How can a small protein cover a long strip of greasy side chains while also accommodating the polar groups scattered along it? That is the problem posed by a largely helical site on the uncharacterized 10.2 kDa protein in the GpA 5' region of Escherichia phage P2. The binder, an 87-residue miniprotein, lays two helices against it.

Target sequence: MSIRIEIGERYVVTSDSFQFILHEKKRAESGKNAGQEWLAVVGYYPKLSQLVSGLMHHDILTGSAKSFADLNVQVEQLSKRCSEAFGSYGR

Starting binder: NEEDEEANYTPEEVKELLKEFKKIYKKIKRILFRLMRFMAKTHGLSGSEAAIEREIERSFKVVESSLIKWSVKHQGGSKKKMLKAIQ

This is the structural model for those sequences.
């Protein structure tokens, strides 16, 4: 048990004694359970740089961008969310 | 077979696709290096600027692979040519 950092609405980072753990928030979109959330593990990363690259890897491949322009916007937005999350955390 | 993904494109269309891929690759690389340098300085890495840069370059290879996969899937280009365009 150590950290919990939310990156935008989609991701949560925790850690154990060895590495960062990236989670994606899953949410029911419809049906009787609409709005319920749970965490799915995306990956384990021993270094912060690897966490960032793993997060980008996941977000690029699972996001909704279909054009180069949309992909650029997606990456810029995720980068902003990361900066906000880690800029406020490090105190 | 990945090198045959371009069967539906003229040579001119392939050239334009690779030009656009190279543009987006450079832009995303700049964005992510800036982010990774920020996070390395505030939360993670110690060492010389050169050592930090080498670690970021190594880690960016993952995103490079992601961009190529995404581009082949959604734009239909050749993995081989895209790899060549960014080396």
């Amino acid at each position: 048990m150590s950290i919990r950092i939310e990156i935008g609405e989609r991701y949560v980072v925790t850690s154990d004694s060895f590495q960062f753990i990236l989670h994606e928030k899953k949410r029911a979109e419809s049906g009787k359970n609409a709005g319920q959330e749970w965490l799915a593990v995306v990956g384990y990363y021993p270094k912060l740089s690897q966490l960032v690259s793993g997060l980008m890897h996941h977000d690029i491949l699972t996001g909704s961008a279909k054009s180069f322009a949309d992909l650029n916007v997606q990456v810029e937005q995720l980068s902003k969310r990361c900066s906000e999350a880690f800029g406020s955390y490090g105190r | 077979n990945e090198e045959d993904e371009e069967a539906n494109y003229t040579p001119e269309e392939v050239k334009e696709l690779l030009k656009e891929f190279k543009k987006i690759y450079k832009k995303i690389k700049r964005i992510l290096f800036r982010l990774m340098r920020f996070m390395a300085k505030t939360h993670g890495l110690s060492g010389s600027e050169a050592a930090i840069e080498r670690e970021i370059e190594r880690s960016f290879k993952v995103v490079e692979s992601s961009l190529i996969k995404w581009s082949v899937k959604h734009q239909g280009g050749s993995k081989k040519k895209m790899l060549k365009a960014i080396q």

Every structure and binding outcome here comes from computation, and none from measurement. Each mutant is made from, and compared with, the best binder so far, called the reference. Mutations are always in the binder, and the reference changes only where stated.

## Mutant 1

Ser66, on the binder's second helix, hydrogen-bonds to target His57 and rests against target Ile60. What does Ser66Leu do?

Prediction: The mutant is predicted to bind far worse. It has no reliable modelled placement on the target, so its contacts cannot be read. Leucine cannot make serine's side-chain hydrogen bond, and it may simply be too bulky for this spot.

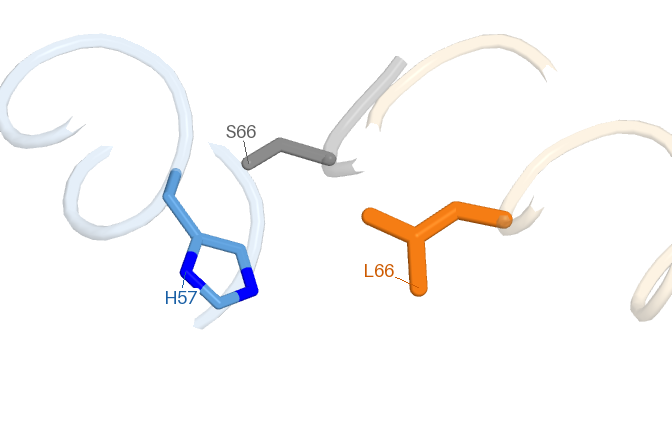
Ser66Leu is shown near target His57, with the old binder overlaid on the new pose, the old side chain gray, the new one orange and the target residue blue. Dashes in these pictures mark polar contacts in a single prediction; the discussion ignores those that don't recur across predictions.

## Mutant 2

Binder Lys27 touches target Asn72, and binder Met36 touches target Val52 and Ser53. Binder Glu55 bonds with target Lys47 and Ser49, while binder Gln75 meets target Phe68 and the Lys66 backbone. How do Lys27Asn, Met36Thr, Glu55Asp and Gln75Glu fare together?

Prediction: This combination is predicted to bind worse. Asn27 hydrogen-bonds to target Asn72 and Glu76, Asp55 keeps the salt bridge, and Glu75 bonds to the target's Phe68 backbone. Thr36 reaches only target Ser49. Losing methionine's nonpolar packing may outweigh the new bonds, though no single mutation can be blamed.

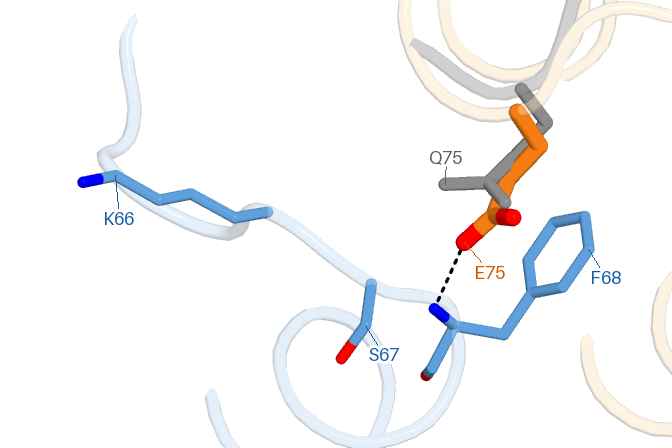
Gln75Glu appears with target Lys66, Ser67 and Phe68.

## Mutant 3

On the binder's first helix, Ile28 lies against target Leu71 and Val75. What follows from Ile28Trp?

Prediction: Binding is predicted to stay about the same. Tryptophan reaches target Met56, Ile60, Gln74 and Val75 and hydrogen-bonds to the Leu71 backbone. Binder Ile31 and Leu35 lose contacts, however, so the large ring may gain its packing at its neighbors' expense.

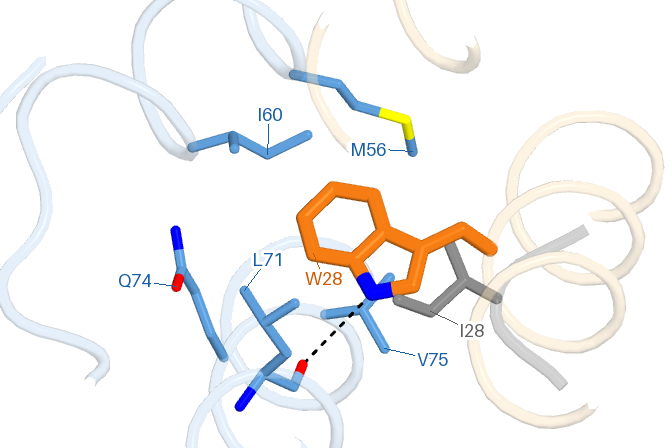
Ile28Trp is drawn among target Met56, Ile60, Leu71, Gln74 and Val75.

## Mutant 4

Farther along that helix, Met39 sits in a nonpolar patch formed by target Leu48, Val52 and Phe86. How does Met39Ile compare?

Prediction: The mutant is predicted to bind better and becomes the reference. Isoleucine keeps target Leu48 and Phe86 but gives up Val52. The contacts alone do not explain the gain; perhaps a stiffer, branched side chain sacrifices less freedom when it settles into the patch.

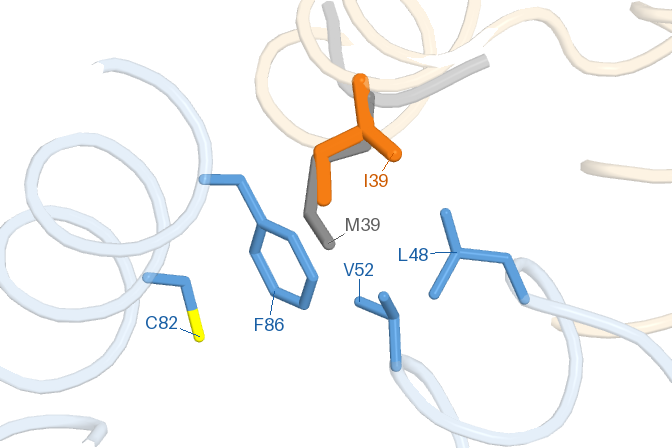
Met39Ile is shown beside target Leu48, Val52, Cys82 and Phe86.

## Mutant 5

Binder Thr42 grazes target Phe86 and Arg91, and binder His43 meets target Leu48, Phe86 and Tyr89. On the second helix, Ser59 skims target Ser49, Gln50 and Ser53, while Val63 touches target Ser53 and Met56. What comes of Thr42Asp, His43Trp, Ser59His and Val63Pro?

Prediction: Little change in binding is predicted. Asp42 forms a salt bridge with target Arg91, Trp43 adds target Ile5, His59 leans on target Gln50, and Pro63 keeps valine's partners. Proline tends to strain helices, which could offset gains elsewhere.

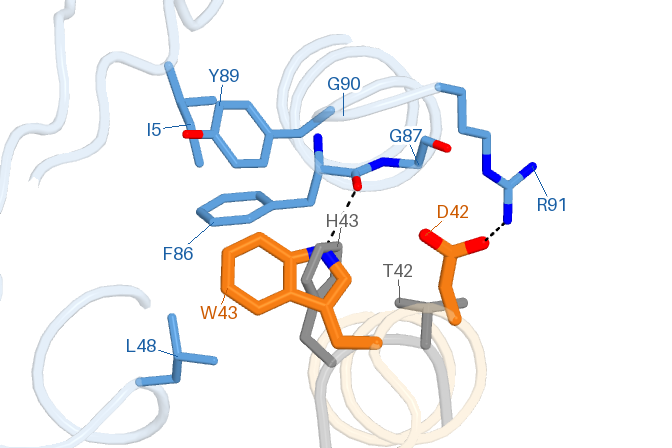
His43Trp and Thr42Asp appear with target Ile5, Leu48, Phe86, Gly87, Tyr89, Gly90 and Arg91.

## Mutant 6

Binder Ile31 contacts target Val75 and Glu76. What happens when Ile31Leu moves the side chain's branch point?

Prediction: The leucine version is predicted to bind worse. It still touches target Glu76 but loses Val75, and binder Ile28 parts from target Leu71. Since the two side chains are equal in size and similarly greasy, shape is the likely cause.

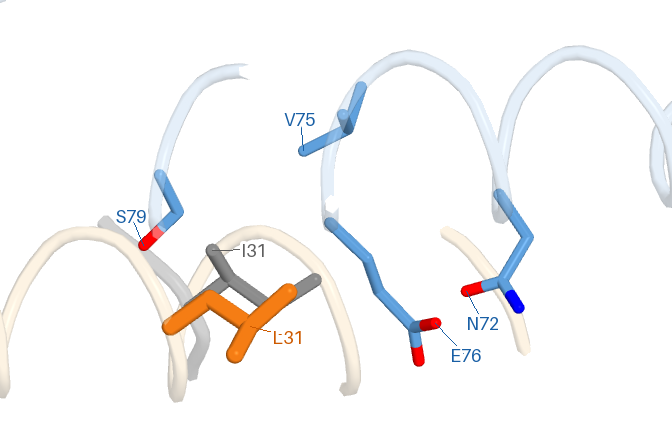
Ile31Leu is drawn against target Asn72, Val75, Glu76 and Ser79.

## Mutant 7

Binder Leu32 rests on target Met56. What is the effect of Leu32His?

Prediction: With histidine, the design is predicted to bind better, and it becomes the reference. His32 still touches target Met56, while binder Ile39 gains target Val52 and binder Phe21 loses target Phe68. A flat ring may suit methionine's sulfur while tolerating the polar target Ser53 nearby.

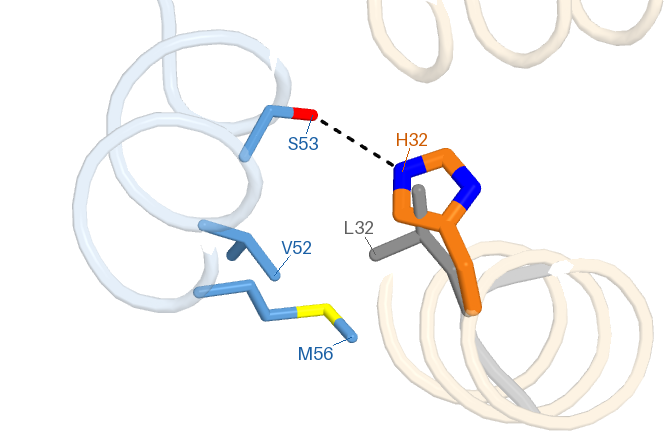
Leu32His is shown with target Val52, Ser53 and Met56.

## Mutant 8

Binder His32 now lies against target Met56. How does His32Gln fare?

Prediction: Glutamine is predicted to make the design bind worse. The contact with target Met56 remains, though binder Arg34 loses its salt bridge to target Glu76. Polarity alone is apparently not enough, which points to histidine's ring as the useful feature.

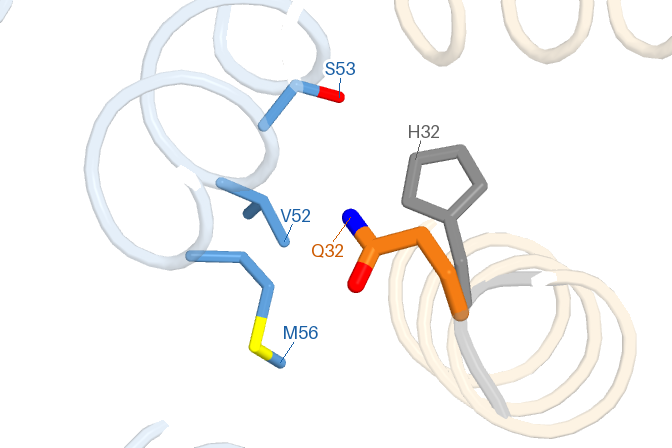
His32Gln appears beside target Val52, Ser53 and Met56.

## Mutant 9

Binder Ile24 touches target Phe68 and Asn72, with binder Lys27 just brushing the latter. Binder Ile28 meets target Leu71 and Val75, and binder Glu55 hydrogen-bonds to target Ser49. What do Ile24Ser, Lys27Leu, Ile28Met and Glu55Asp do together?

Prediction: The mutant is predicted to bind about as well as the reference. Ser24 hydrogen-bonds to target Asn72, Leu27 covers target Asn72 and Glu76, Met28 adds target Ile60, and Asp55 pairs with target Lys47. Contacts lost by binder His32, Arg34 and Leu35 may cancel these additions.

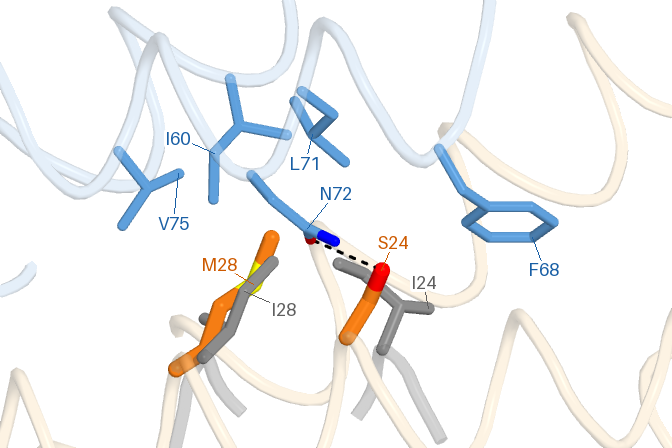
Ile28Met and Ile24Ser are drawn with target Ile60, Phe68, Leu71, Asn72 and Val75.

## Mutant 10

Binder Ile24 and Ile28 together cover target Phe68, Leu71, Asn72 and Val75. Binder His43 meets target Phe86 and Tyr89, and binder Ser66 lies against target His57, Ile60 and Leu61. What results from Ile24Ser, Ile28Met, His43Leu and Ser66Ala?

Prediction: This set is predicted to bind slightly better, and all four mutations enter the reference. Ser24 again bonds to target Asn72, and Met28 reaches target Ile60. Leu43 touches target Phe86 without histidine's hydrogen bond, while Ala66 keeps serine's partners. Credit cannot be assigned, but the tolerance of alanine suggests that bulk is leucine's problem at binder position 66.

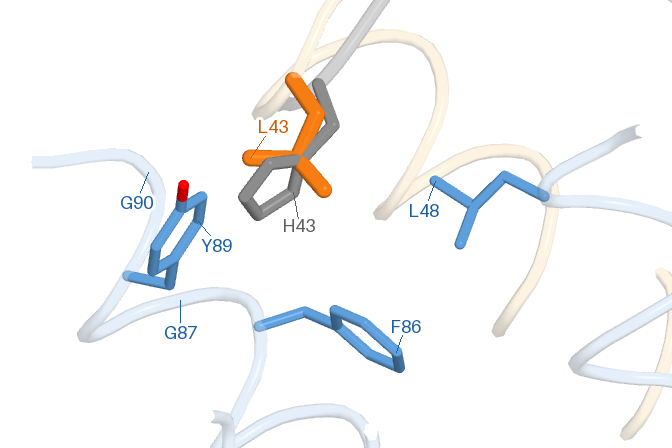
His43Leu is shown near target Leu48, Phe86, Gly87, Tyr89 and Gly90.

## Mutant 11

Ala7, in a binder loop, has no lasting target contact. Binder Ile31 touches target Val75 and Glu76, binder His32 touches target Met56, and binder Gln75 meets target Lys66 and Phe68. How do Ala7Glu, Ile31Leu, His32Tyr and Gln75Leu combine?

Prediction: Predicted binding is essentially unchanged. Tyr32 contacts target Ser53 and Met56 and hydrogen-bonds to the Ser49 backbone. Leu31 again loses target Val75, Leu75 retains only target Phe68, and Glu7 stays uninvolved. Tyrosine's ring may compensate for Ile31Leu, though it is not tested alone.

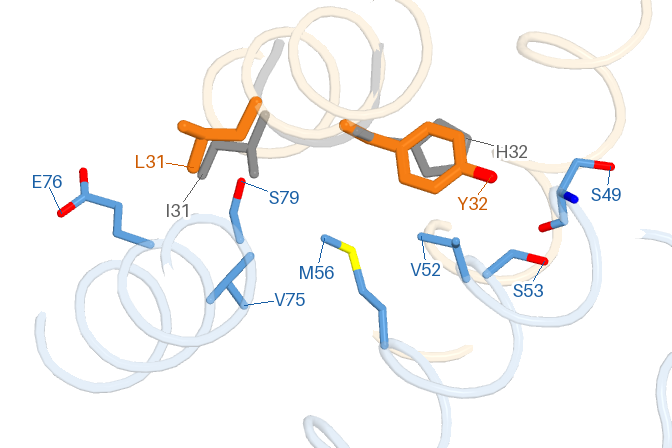
His32Tyr and Ile31Leu appear with target Ser49, Val52, Ser53, Met56, Val75, Glu76 and Ser79.

## Mutant 12

Binder Ser24 touches target Phe68 and hydrogen-bonds to target Asn72. What does Ser24Gln do?

Prediction: The two versions are predicted to bind about equally. Glutamine touches both target residues without the hydrogen bond, so that bond appears dispensable, and there seems to be room for a longer polar side chain.

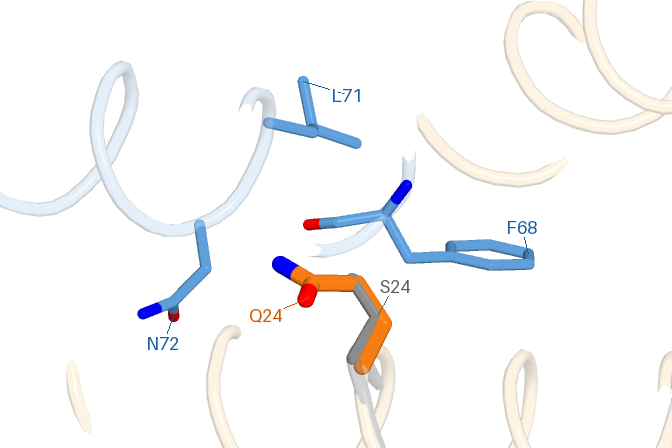
Ser24Gln is drawn beside target Phe68, Leu71 and Asn72.

## Mutant 13

With binder Ser24 still against target Phe68 and Asn72, what does Ser24Leu do?

Prediction: This mutant is predicted to bind slightly worse. Leucine contacts target Leu71 and Asn72 but leaves Phe68. Serine, glutamine and the original isoleucine can all touch that ring, so leucine's shape may matter more than its lack of polarity.

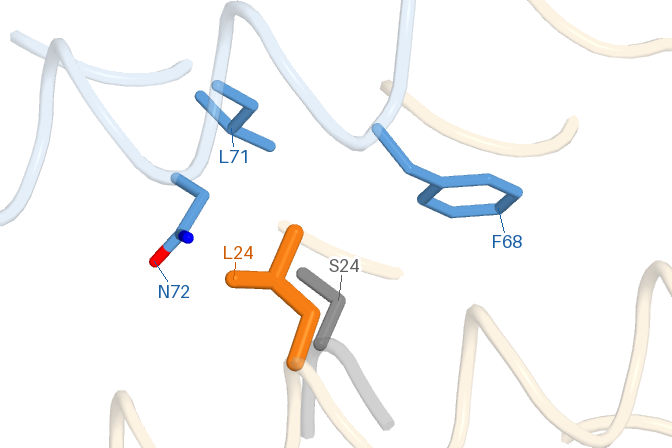
Ser24Leu is shown with target Phe68, Leu71 and Asn72.

## Mutant 14

His74, late in the binder's second helix, only grazes Ala65 and Lys66 in a target loop. How does His74Asn compare?

Prediction: No real difference in binding is predicted. Asparagine makes the same glancing approach, suggesting that this edge position contributes little with either side chain.

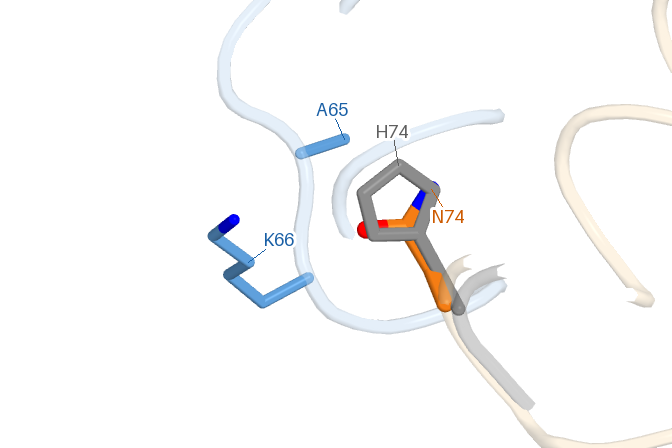
His74Asn appears near target Ala65 and Lys66.

## Mutant 15

Binder Lys27 touches target Asn72, and binder Glu55 bonds to target Ser49. Binder His74 skims target Ala65 and Lys66, while Gly77, in a binder loop, has no regular partner. What follows from Lys27Leu, Glu55Asp, His74Asn and Gly77Leu?

Prediction: Binding is predicted to hold level. Leu27 adds target Glu76, Asp55 gains a salt bridge to target Lys47, Leu77 reaches target Phe68, and Asn74 remains marginal. Binder Leu17 and Ser24 lose target Phe68, so coverage of that ring may merely be redistributed.

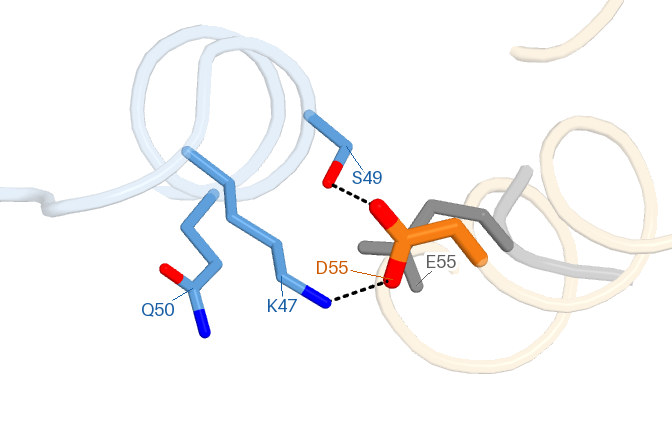
Glu55Asp is drawn with target Lys47, Ser49 and Gln50.

## Mutant 16

Binder Phe21 touches target Phe68, and binder Phe38 covers target Ser83 and Gly87. Binder Ser59 meets target Ser49, and binder Val63 meets target Ser53 and Met56. What comes of Phe21Tyr, Phe38Asn, Ser59Leu and Val63Leu?

Prediction: The result is predicted to bind much like the reference. Tyr21 and Leu63 keep the old partners, Leu59 adds target Gln50 and Ser53, and Asn38 only brushes target Arg91. Binder Thr42 gains target Phe86 and Gly90, perhaps making up for the missing ring.

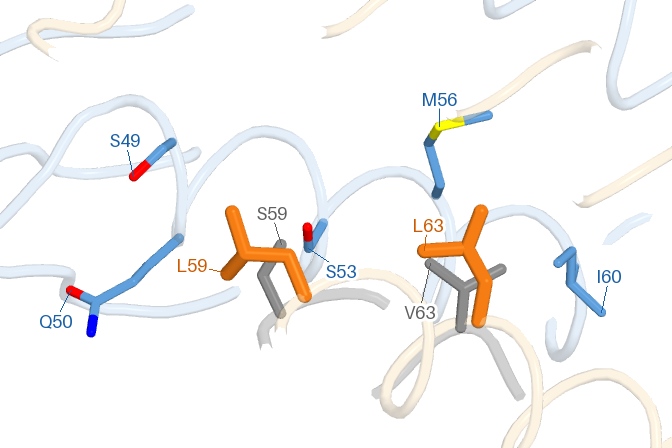
Val63Leu and Ser59Leu are shown against target Ser49, Gln50, Ser53, Met56 and Ile60.

## Mutant 17

Binder Glu55 and Ser59 both contact target Ser49, binder Val62 touches target Ser53 and His57, and binder Gly77 has no settled contact. How do Glu55Asp, Ser59Ala, Val62Arg and Gly77Leu fare?

Prediction: Predicted binding hardly moves. Asp55 pairs with target Lys47, and the backbones of Ala59 and Arg62 hydrogen-bond to target Ser53 and His57, respectively. Leu77 again gains target Phe68 as binder Leu17 and Ser24 lose it. The added polar bonds may do little more than replace bonds to water.

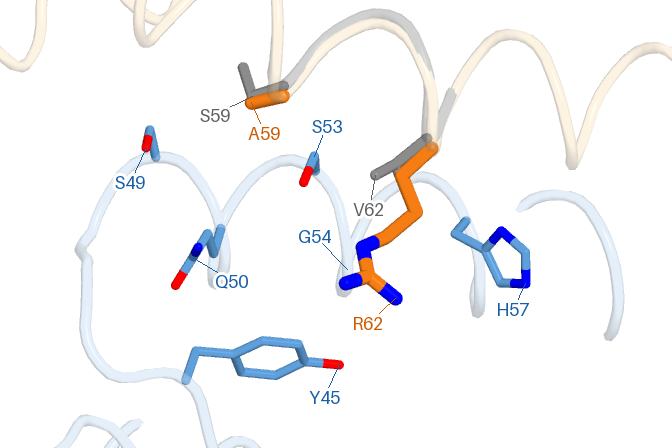
Val62Arg and Ser59Ala appear with target Tyr45, Ser49, Gln50, Ser53, Gly54 and His57.

## Mutant 18

Binder Met28 spans target Ile60, Leu71 and Val75. What happens when Met28Ile restores the starting residue?

Prediction: The mutant is predicted to bind about the same, so Met28 stays. Isoleucine keeps target Leu71 and Val75 but loses Ile60. Methionine's extra reach therefore seems unlikely to explain the slight gain in mutant 10.

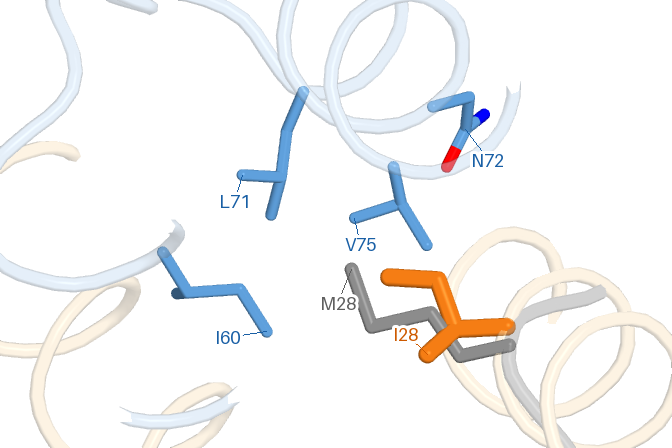
Met28Ile is drawn among target Ile60, Leu71, Asn72 and Val75.

## What the predictions favor

The best design is mutant 10, which carries Ile24Ser, Ile28Met, Leu32His, Met39Ile, His43Leu and Ser66Ala. It is predicted to bind far better than the starting binder, with a confidently modelled interface.

Final binder: NEEDEEANYTPEEVKELLKEFKKSYKKMKRIHFRLMRFIAKTLGLSGSEAAIEREIERSFKVVESALIKWSVKHQGGSKKKMLKAIQ

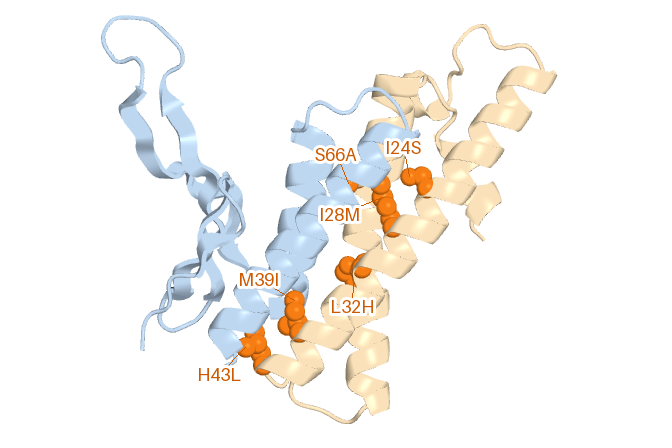
The final complex shows the target in pale blue and the binder in pale orange, with side chains that differ from the start as orange spheres.

The predictions favor a largely nonpolar ridge on the binder's first helix, where Met28, Ile31, Leu35 and Ile39 follow the target from Leu71 and Val75 to Leu48 and Phe86. Binder Leu17, Phe21 and Trp70 gather around target Phe68, with Trp70 also lining the adjoining target loop. The roles of binder Leu17, Leu35 and Trp70 rest on modelled contacts alone, since they are never mutated.

The clearest preferences in the binder are isoleucine over methionine at 39, isoleucine over leucine at 31, and histidine over leucine or glutamine at 32, where tyrosine may also serve. Position 66 appears to need a small residue such as alanine or serine. Position 28 accepts hydrophobic side chains of several sizes, and 24 takes serine or glutamine.

Extra salt bridges and hydrogen bonds, mostly tested in combinations, bring no consistent predicted gain. The substitutions to avoid in the binder are leucine at 66 above all, then leucine at 31 and glutamine at 32, and more mildly leucine at 24.